User: The most distinctive residue at this site is an arginine that follows a Gly-Asn-Gly turn in the target, a GIN domain-containing protein from Hyphomicrobiales. The binder is a nanobody.
Target sequence: MNIKGSGNSSATGIADAVNLSISGSGEARFEGLTAQSATVKIRGSGDAKVTAKVDADVSISGSGNVELSGHPAMRRAEIKGNGRIVQVP
Starting nanobody: QVQLVESGGGLVQAGGSLRLSCAASGLIYSIGAVGWFRQAPGKEREFVAAILTTGNTNYADSVKGRFTISRDNSKNTQYLQMNSLKPEDTAVYYCAASRVYVIRRAEDYDYWGQGTQVTVSS

Predicted structure:
């Protein structure tokens, strides 16, 4: 899933993997899409909410924020700038 | 919760080196990031360096190439190696830790040490 500009997107359901890329200030509300693995890349000020049961790889360049549900093991967490990665209950 | 104790500050001549240490104790497995901030008299507190528990490091532009942040997981201690020190580096240096993965925003850090003075004379 690629989001460019300021678009908003949401999803629910079940997946083996979620791959999410946000460029710009768009928002992805994917917390209702339960995945085993998640890969999230943000360039800019966009925000993502995702659920991963097993593991996650998150990279943020800029001021974007990622909220992760499911307490995944973090394969990678990289932040350049003022962004945040938060593991939520 | 988490307690942070800094050490290694002091007086050093310009061009010299210091290594700051920050020992962490308590519920340290909940920590996602550790970092250093500094505050000079009459200035706002500024970001210096941070390391995420995943190993990702980040530095303020003013210290890149001169300072190196590292962790020793066996001792629950992080270090700031400061080389090629300049009078502009004079400040109180604060160790900080956050339960989230953050780098530069001081308001996102949950735990703070009491600070250690670094003074660089010309």
């Amino acid at each position: 899933m690629n989001i460019k500009g300021s678009g908003n997107s949401s999803a629910t359901g079940i997946a083996d993997a979620v791959n999410l890329s946000i460029s710009g200030s768009g928002e992805a509300r994917f917390e209702g899409l339960t995945a085993q693995s998640a890969t999230v890349k943000i360039r800019g000020s966009g925000d993502a909410k995702v659920t991963a049961k097993v593991d996650a790889d998150v990279s943020i360049s800029g001021s974007g924020n990622v909220e992760l549900s499911g307490h995944p093991a973090m394969r990678r967490a990289e932040i350049k700038g003022n962004g945040r990665i938060v593991q939520v209950p | 919760q988490v307690q942070l104790v800094e050490s290694g500050g002091g007086l050093v001549q310009a061009g010299g080196s210091l290594r700051l240490s920050c020992a962490a104790s308590g519920l340290i497995y909940s920590i996602g990031a550790v970092g250093w901030f500094r505050q000079a008299p009459g200035k706002e507190r500024e970001f210096v360096a941070a390391i995420l528990t995943t190993g990702n490091t980040n530095y303020a532009d003013s210290v890149k190439g001169r300072f190196t942040i590292s962790r020793d997981n066996s001792k629950n201690t992080q270090y700031l190696q400061m080389n090629s020190l300049k009078p502009e580096d004079t400040a109180v240096y604060y160790c900080a830790a956050s339960r989230v993965y953050v780098i530069r925003r001081a308001e996102d850090y949950d735990y703070w040490g009491q600070g250690t003075q670094v003074t660089v004379s010309s």
How does the nanobody hold on before any change?

Reply: Numbering runs sequentially along each chain, and the arginine is the target's Arg84. In the model, the nanobody's CDR2 lies along the target strand from Ala77 to Ile79. Leu52 packs on Ala77 and Ile79, Thr54 packs on Ala77 and hydrogen-bonds to its backbone, and Asn56 packs on Glu78 and hydrogen-bonds to the backbone of Ile79. CDR3 covers the rest. Its Tyr101 packs on Met74, Ala77 and Ile85 and pairs backbone to backbone with Ile85. Around it, Val100 meets Val86, Val102 and Asp108 meet Arg84, Ile103 meets Ile79, Arg104 meets Gly81, and Arg105 meets Asn82. Structures and binding effects alike are a prediction model's reasonable guesses, not measurements. Each candidate is compared with the baseline, the best design so far.

User: How would binding to the target shift if the nanobody took on Thr54Val, in CDR2?

Reply: It would probably weaken, so the baseline stays as it is. Valine is close to threonine in size but nonpolar, so its side chain cannot make the hydrogen bond to Ala77's backbone. The model doesn't place this candidate reliably, though, so the contacts alone don't settle the cause.

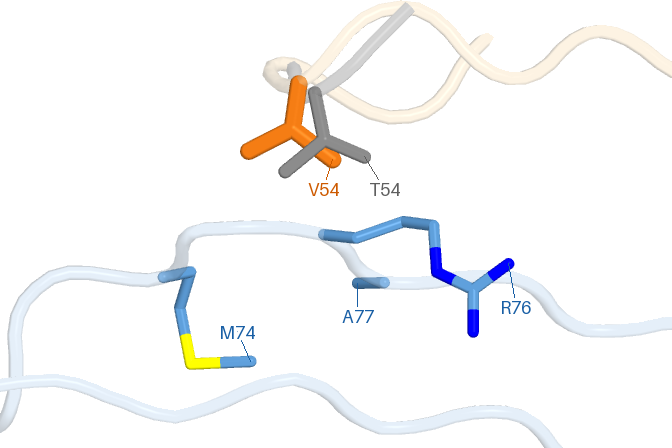
Thr54Val beside the target's Met74, Arg76 and Ala77, with the old side chain in gray, the new one in orange and the target in blue. The close-ups each come from a single predicted structure, whose polar contacts are dashed; only those that persist from model to model count as bonds in the text.

User: Might the Asn56Met + Val100Glu candidate be expected to bind the target more poorly?

Reply: Yes, much poorer binding is expected, and the baseline is kept. Asn56 gives up a polar side chain that bonds to Ile79's backbone, while Val100 trades a nonpolar contact with the target's Val86 for a negative charge. Either could plausibly hurt, but the changes come together and the predicted pose is unreliable, so neither can be blamed alone.

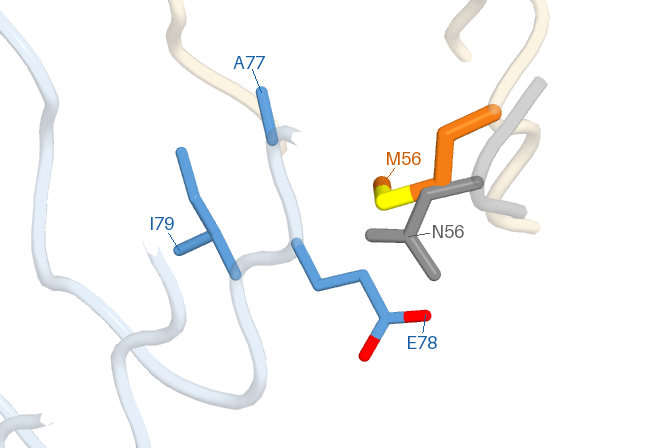
Asn56Met near the target's Ala77, Glu78 and Ile79.

User: Is Leu52Gly + Arg104Ser an improvement over the baseline? One change is in CDR2, the other in CDR3.

Reply: No, it's predicted to be a large step backward, and the baseline doesn't move. Glycine has no side chain to replace leucine's packing on the target's Ala77 and Ile79, and serine is much shorter than the arginine that rests on Gly81. Lost nonpolar contact is a likely factor, but the pair isn't separated and no dependable pose emerges.

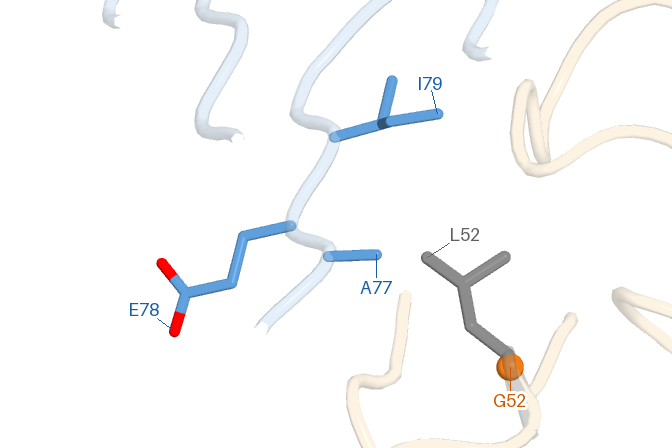
Leu52Gly, laid onto the earlier design's pose, near the target's Ala77, Glu78 and Ile79.

User: I would like to ask, if you don't mind, whether Asn56Phe + Tyr101Leu is bad news for binding.

Reply: Yes, very bad news according to the prediction, and the baseline stands. Phenylalanine can't supply Asn56's side-chain hydrogen bond, and leucine lacks the aromatic ring that Tyr101 sets against Met74, Ala77 and Ile85. Both losses may matter, but the model can't place the candidate with confidence, and the two effects can't be divided.

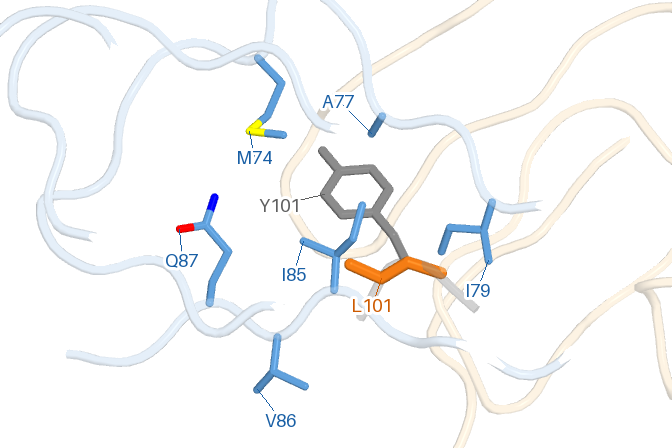
Tyr101Leu among the target's Met74, Ala77, Ile79, Ile85, Val86 and Gln87.

User: Does Val102Thr + Ile103Thr outperform the baseline? Both swap a nonpolar CDR3 side chain for a small polar one.

Reply: Yes, it is predicted to outperform, and it becomes the new baseline. Thr103 still packs on the target's Ile79 and adds a hydrogen bond to Gly81's backbone. Thr102 makes only light contact with Ile79, Gly83 and Arg84, and Arg104 loses its packing on Gly81. The new hydrogen bond is a reasonable explanation, though the two threonines aren't tested apart.

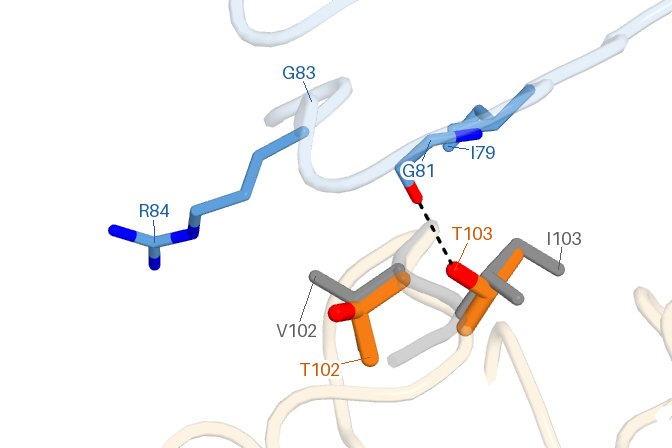
Val102Thr and Ile103Thr near the target's Ile79, Gly81, Gly83 and Arg84.

User: How would binding shift if this new baseline took on Thr54Asn + Tyr101Phe?

Reply: It would probably weaken greatly, so neither change is carried forward. Phe101 keeps the aromatic ring and loses only the hydroxyl, while Asn54 is polar like threonine but larger. On paper both are mild, yet the predicted pose falls apart. The contacts don't show which change is responsible, or why.

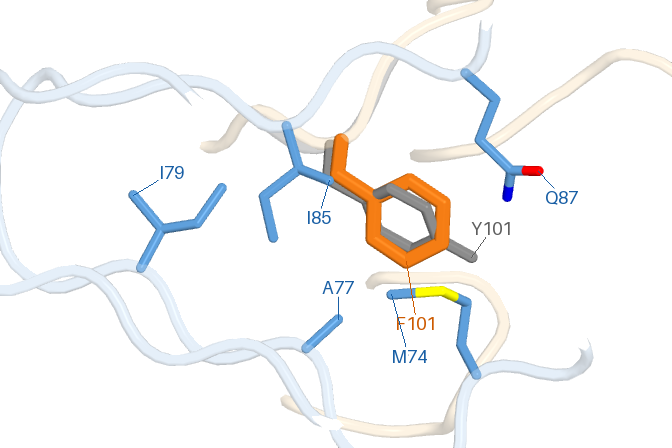
Tyr101Phe near the target's Met74, Ala77, Ile79, Ile85 and Gln87.

User: Might Asn56Ser + Tyr101Arg be expected to bind the target more poorly?

Reply: Yes, far poorer binding is expected, and the baseline remains. Serine is a smaller polar residue at 56. At 101, arginine puts a positive charge where an aromatic ring packed on Met74, Ala77 and Ile85, a mostly nonpolar patch. That mismatch is a plausible cause, but the changes arrive together and the pose can't be trusted.

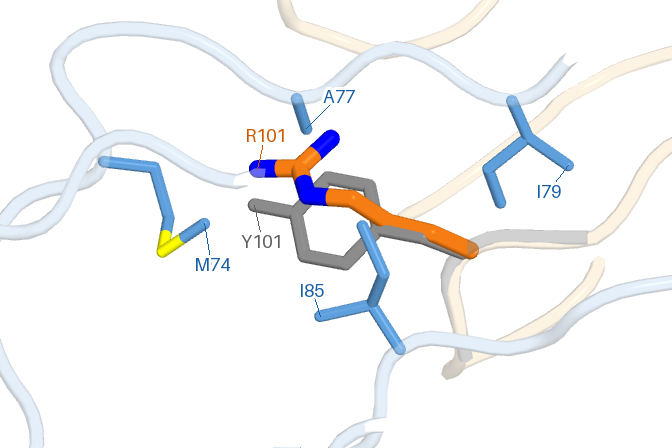
Tyr101Arg, laid onto the earlier design's pose, near the target's Met74, Ala77, Ile79 and Ile85.

User: Is Asn56Leu, on its own, an improvement over the baseline?

Reply: No, it's a big step backward by prediction, and the baseline is unchanged. This candidate isolates position 56. Leucine is about as large as asparagine but nonpolar, so it can't hydrogen-bond to the backbone of the target's Ile79. Losing polarity beside Glu78 and that backbone probably explains the drop, though the new contacts can't be read from so uncertain a pose.

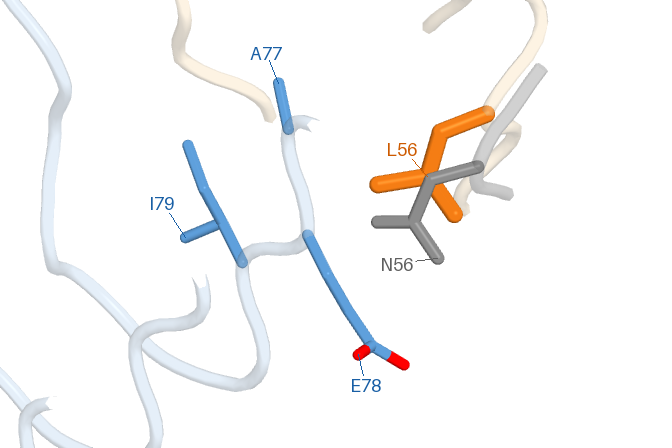
Asn56Leu near the target's Ala77, Glu78 and Ile79.

User: I would like to ask, if you don't mind, whether Thr54Gly is bad news for binding.

Reply: No, it's predicted to be neither good nor bad, so the baseline keeps Thr54. Gly54 has no lasting contact with the target, losing both the packing on Ala77 and the hydrogen bond to its backbone. Nearby, Leu52 shifts from Ala77 to Glu78. Since this loss appears to be tolerated, the missing hydrogen bond can't by itself account for valine's poorer result here.

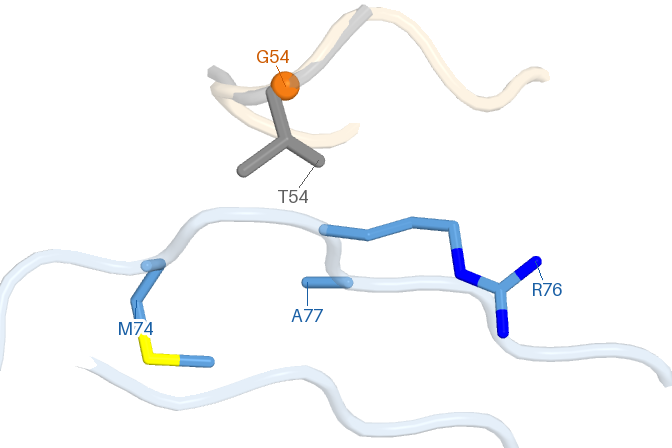
Thr54Gly near the target's Met74, Arg76 and Ala77.

User: Does Thr103Ser + Arg105Lys outperform the baseline? Each is a conservative swap in CDR3.

Reply: No, the two are predicted to perform alike, and the baseline is retained. Ser103 still packs on the target's Ile79 but no longer shows the hydrogen bond to Gly81's backbone. Lys105 keeps both the positive charge and the packing on Asn82, and Arg104 regains contact with Gly81. These small shifts may cancel out.

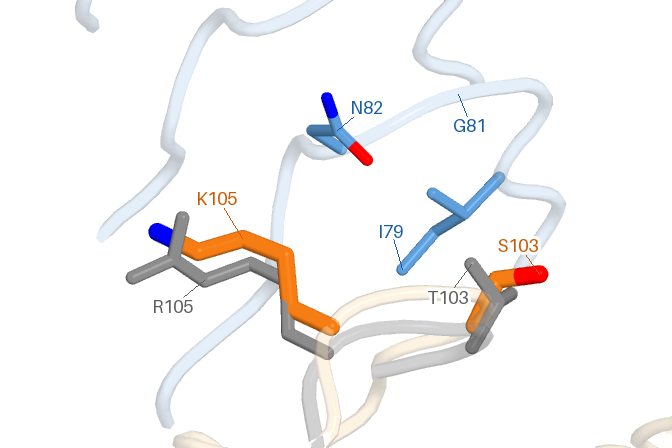
Thr103Ser and Arg105Lys near the target's Ile79, Gly81 and Asn82.

User: How would binding shift with Asn56Ser + Asn58Glu? In the baseline, both asparagines hydrogen-bond to the backbone of the target's Ile79.

Reply: It would probably strengthen, and this candidate becomes the baseline. Ser56 still packs on Glu78 but gives up its hydrogen bond. Glu58 moves to Lys80, packing on it, and hydrogen-bonds to Gly81's backbone. Thr57's backbone also bonds to Lys80, and Arg104 touches Gly81 again. A negative side chain beside a lysine is a likely benefit, though the two changes aren't separated.

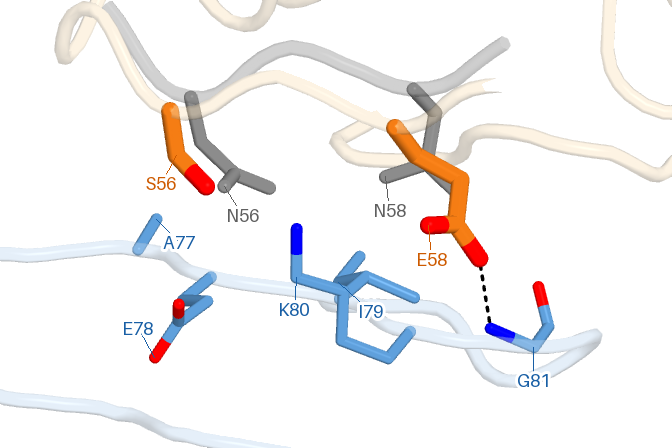
Asn56Ser and Asn58Glu near the target's Ala77, Glu78, Ile79, Lys80 and Gly81.

User: Might Ala33Ser + Ser98Ala + Val100Ile be expected to bind more poorly?

Reply: No, it should bind better according to the prediction, and all three changes join the baseline. Ile100 is slightly larger than valine and equally nonpolar. It keeps the contact with the target's Val86 and adds packing on Arg84, which may help. Positions 33 and 98 have no steady contact with the target before or after, so their share is unknown.

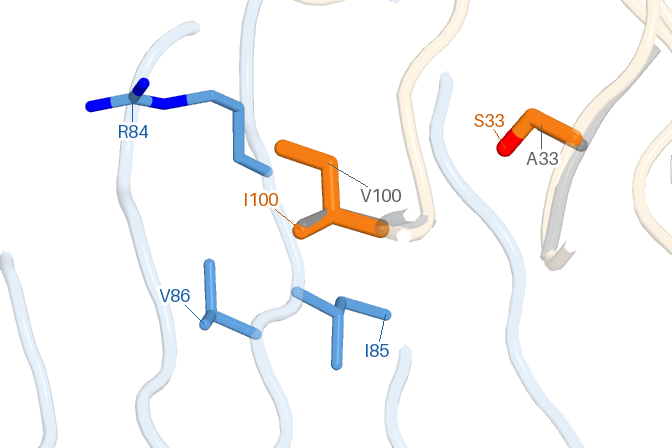
Val100Ile and Ala33Ser, with the target's Arg84, Ile85 and Val86.

User: Is Asp108Glu an improvement over the baseline? Asp108 currently packs on the target's Arg84 and forms a salt bridge with it.

Reply: No, it's predicted to be a step backward, so Asp108 stays. Glu108 keeps the salt bridge but not the packing. Arg104 loses Gly81, and Arg105 trades its packing on Asn82 for a hydrogen bond to that residue's backbone. The charge is the same, so glutamate's extra length, fitting less well here, is the likelier problem.

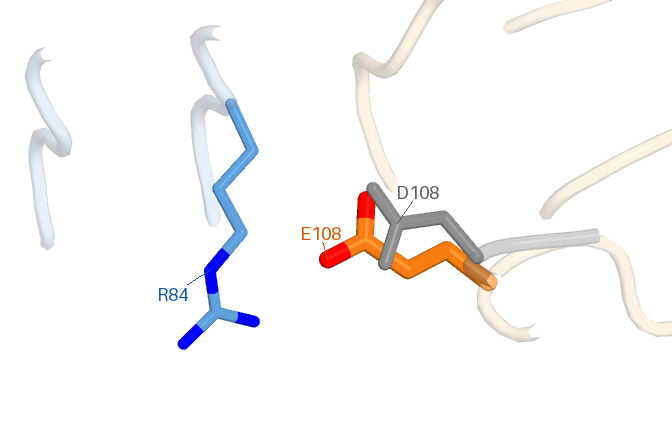
Asp108Glu facing the target's Arg84.

User: I would like to ask, if you don't mind, whether Gly32Lys, in CDR1, is bad news for binding.

Reply: No, it's good news by the prediction, and Lys32 enters the baseline. The contacts don't explain why. Neither glycine nor lysine at 32 has a steady contact with the target, and the one recorded shift is a loss, as Asp108 stops packing on Arg84 while keeping its salt bridge.

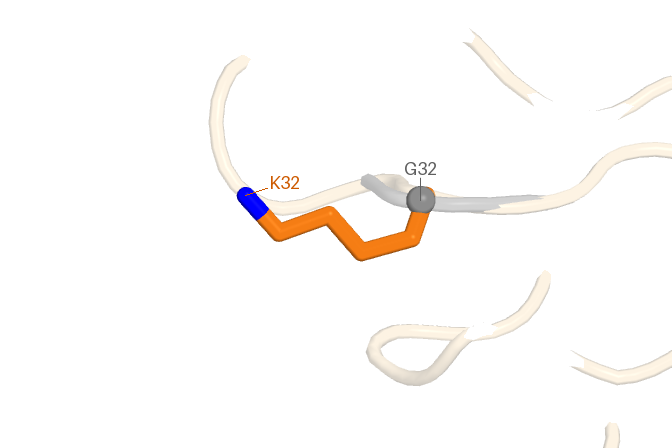
Gly32Lys, with no target residue close enough to be drawn.

User: Does Thr54Val + Ser56Asn outperform the baseline?

Reply: No, it's predicted to underperform, and the baseline holds. Val54 still packs on the target's Ala77 but loses the hydrogen bond to its backbone. Asn56 stays on Glu78 and regains the bond to Ile79's backbone, while Glu58 loses its bond to Gly81's. The net loss of polar contacts may contribute. Thr54Val also looked poorer alone in the starting design, but this pair doesn't isolate it.

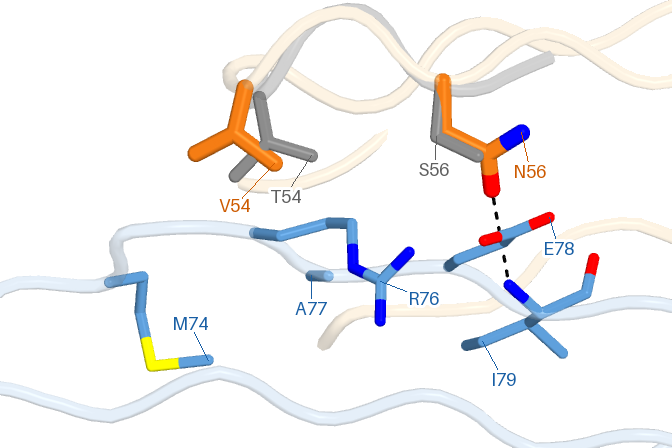
Thr54Val and Ser56Asn near the target's Met74, Arg76, Ala77, Glu78 and Ile79.

User: How would binding shift with Thr54Leu + Arg104Asn?

Reply: It would probably not shift, so the baseline is kept. Leu54 loses the hydrogen bond but spreads over the target's Met74, Arg76 and Ala77. Asn104 moves from Gly81 to Asn82. Ser56 gains a bond to Ile79's backbone, and Arg105 moves from Asn82 to Arg84, where Asp108 packs again. Against that, Leu52 loses Ala77 and Glu58 loses Lys80. Gains and losses plausibly balance.

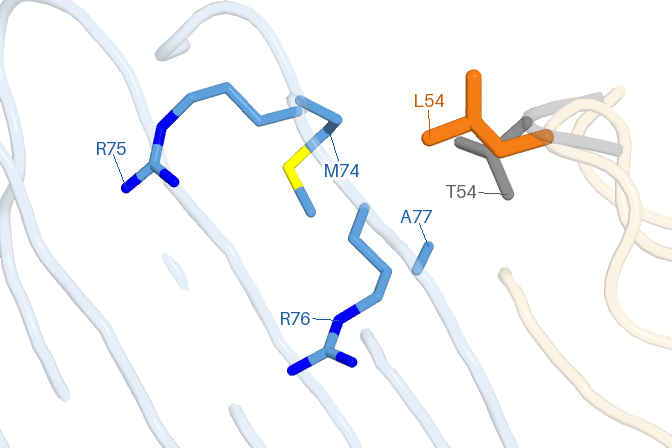
Thr54Leu near the target's Met74, Arg75, Arg76 and Ala77.

User: Which design is best overall, then?

Reply: The baseline that includes Gly32Lys. It carries Gly32Lys, Ala33Ser, Asn56Ser, Asn58Glu, Ser98Ala, Val100Ile, Val102Thr and Ile103Thr, and is predicted to bind far better than the start, with a confidently modelled interface.
Final nanobody: QVQLVESGGGLVQAGGSLRLSCAASGLIYSIKSVGWFRQAPGKEREFVAAILTTGSTEYADSVKGRFTISRDNSKNTQYLQMNSLKPEDTAVYYCAAARIYTTRRAEDYDYWGQGTQVTVSS

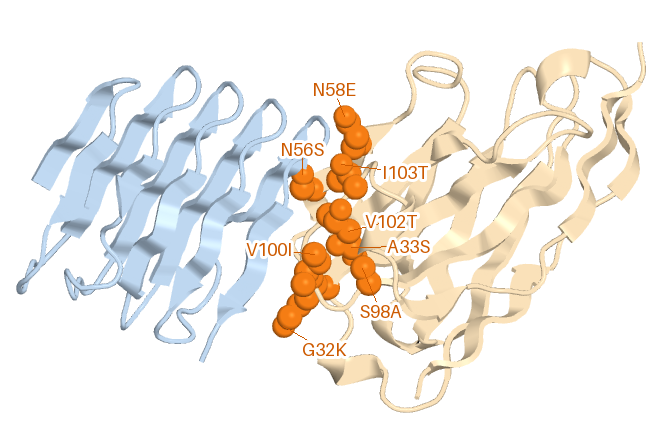
The whole final complex, with the target in pale blue, the nanobody in pale orange and the side chains that differ from the start as orange spheres.

User: What does this target want from a binder?

Reply: The predictions favor a nonpolar and aromatic core with polar contacts around it. In CDR3, Tyr101 looks central: leucine, phenylalanine and arginine all came with steep predicted losses, though always beside another change. Position 100 seems to suit a nonpolar side chain against Val86, with isoleucine favored and glutamate doubtful, again only in combinations. A small polar residue at 103 can sit on Ile79 and reach Gly81's backbone. Asp108 is preferred over the longer glutamate for meeting Arg84.

In CDR2, leucine at 52 is the safer choice over glycine, though that was tested only alongside another change. Position 56 wants a small or medium polar residue. Leucine alone is predicted to be harmful there, and methionine and phenylalanine fared badly in pairs. Glutamate at 58 suits Lys80. Position 54 is more forgiving, accepting threonine, glycine and perhaps leucine, but valine is best avoided. Lys32 is favored for reasons the contacts don't reveal.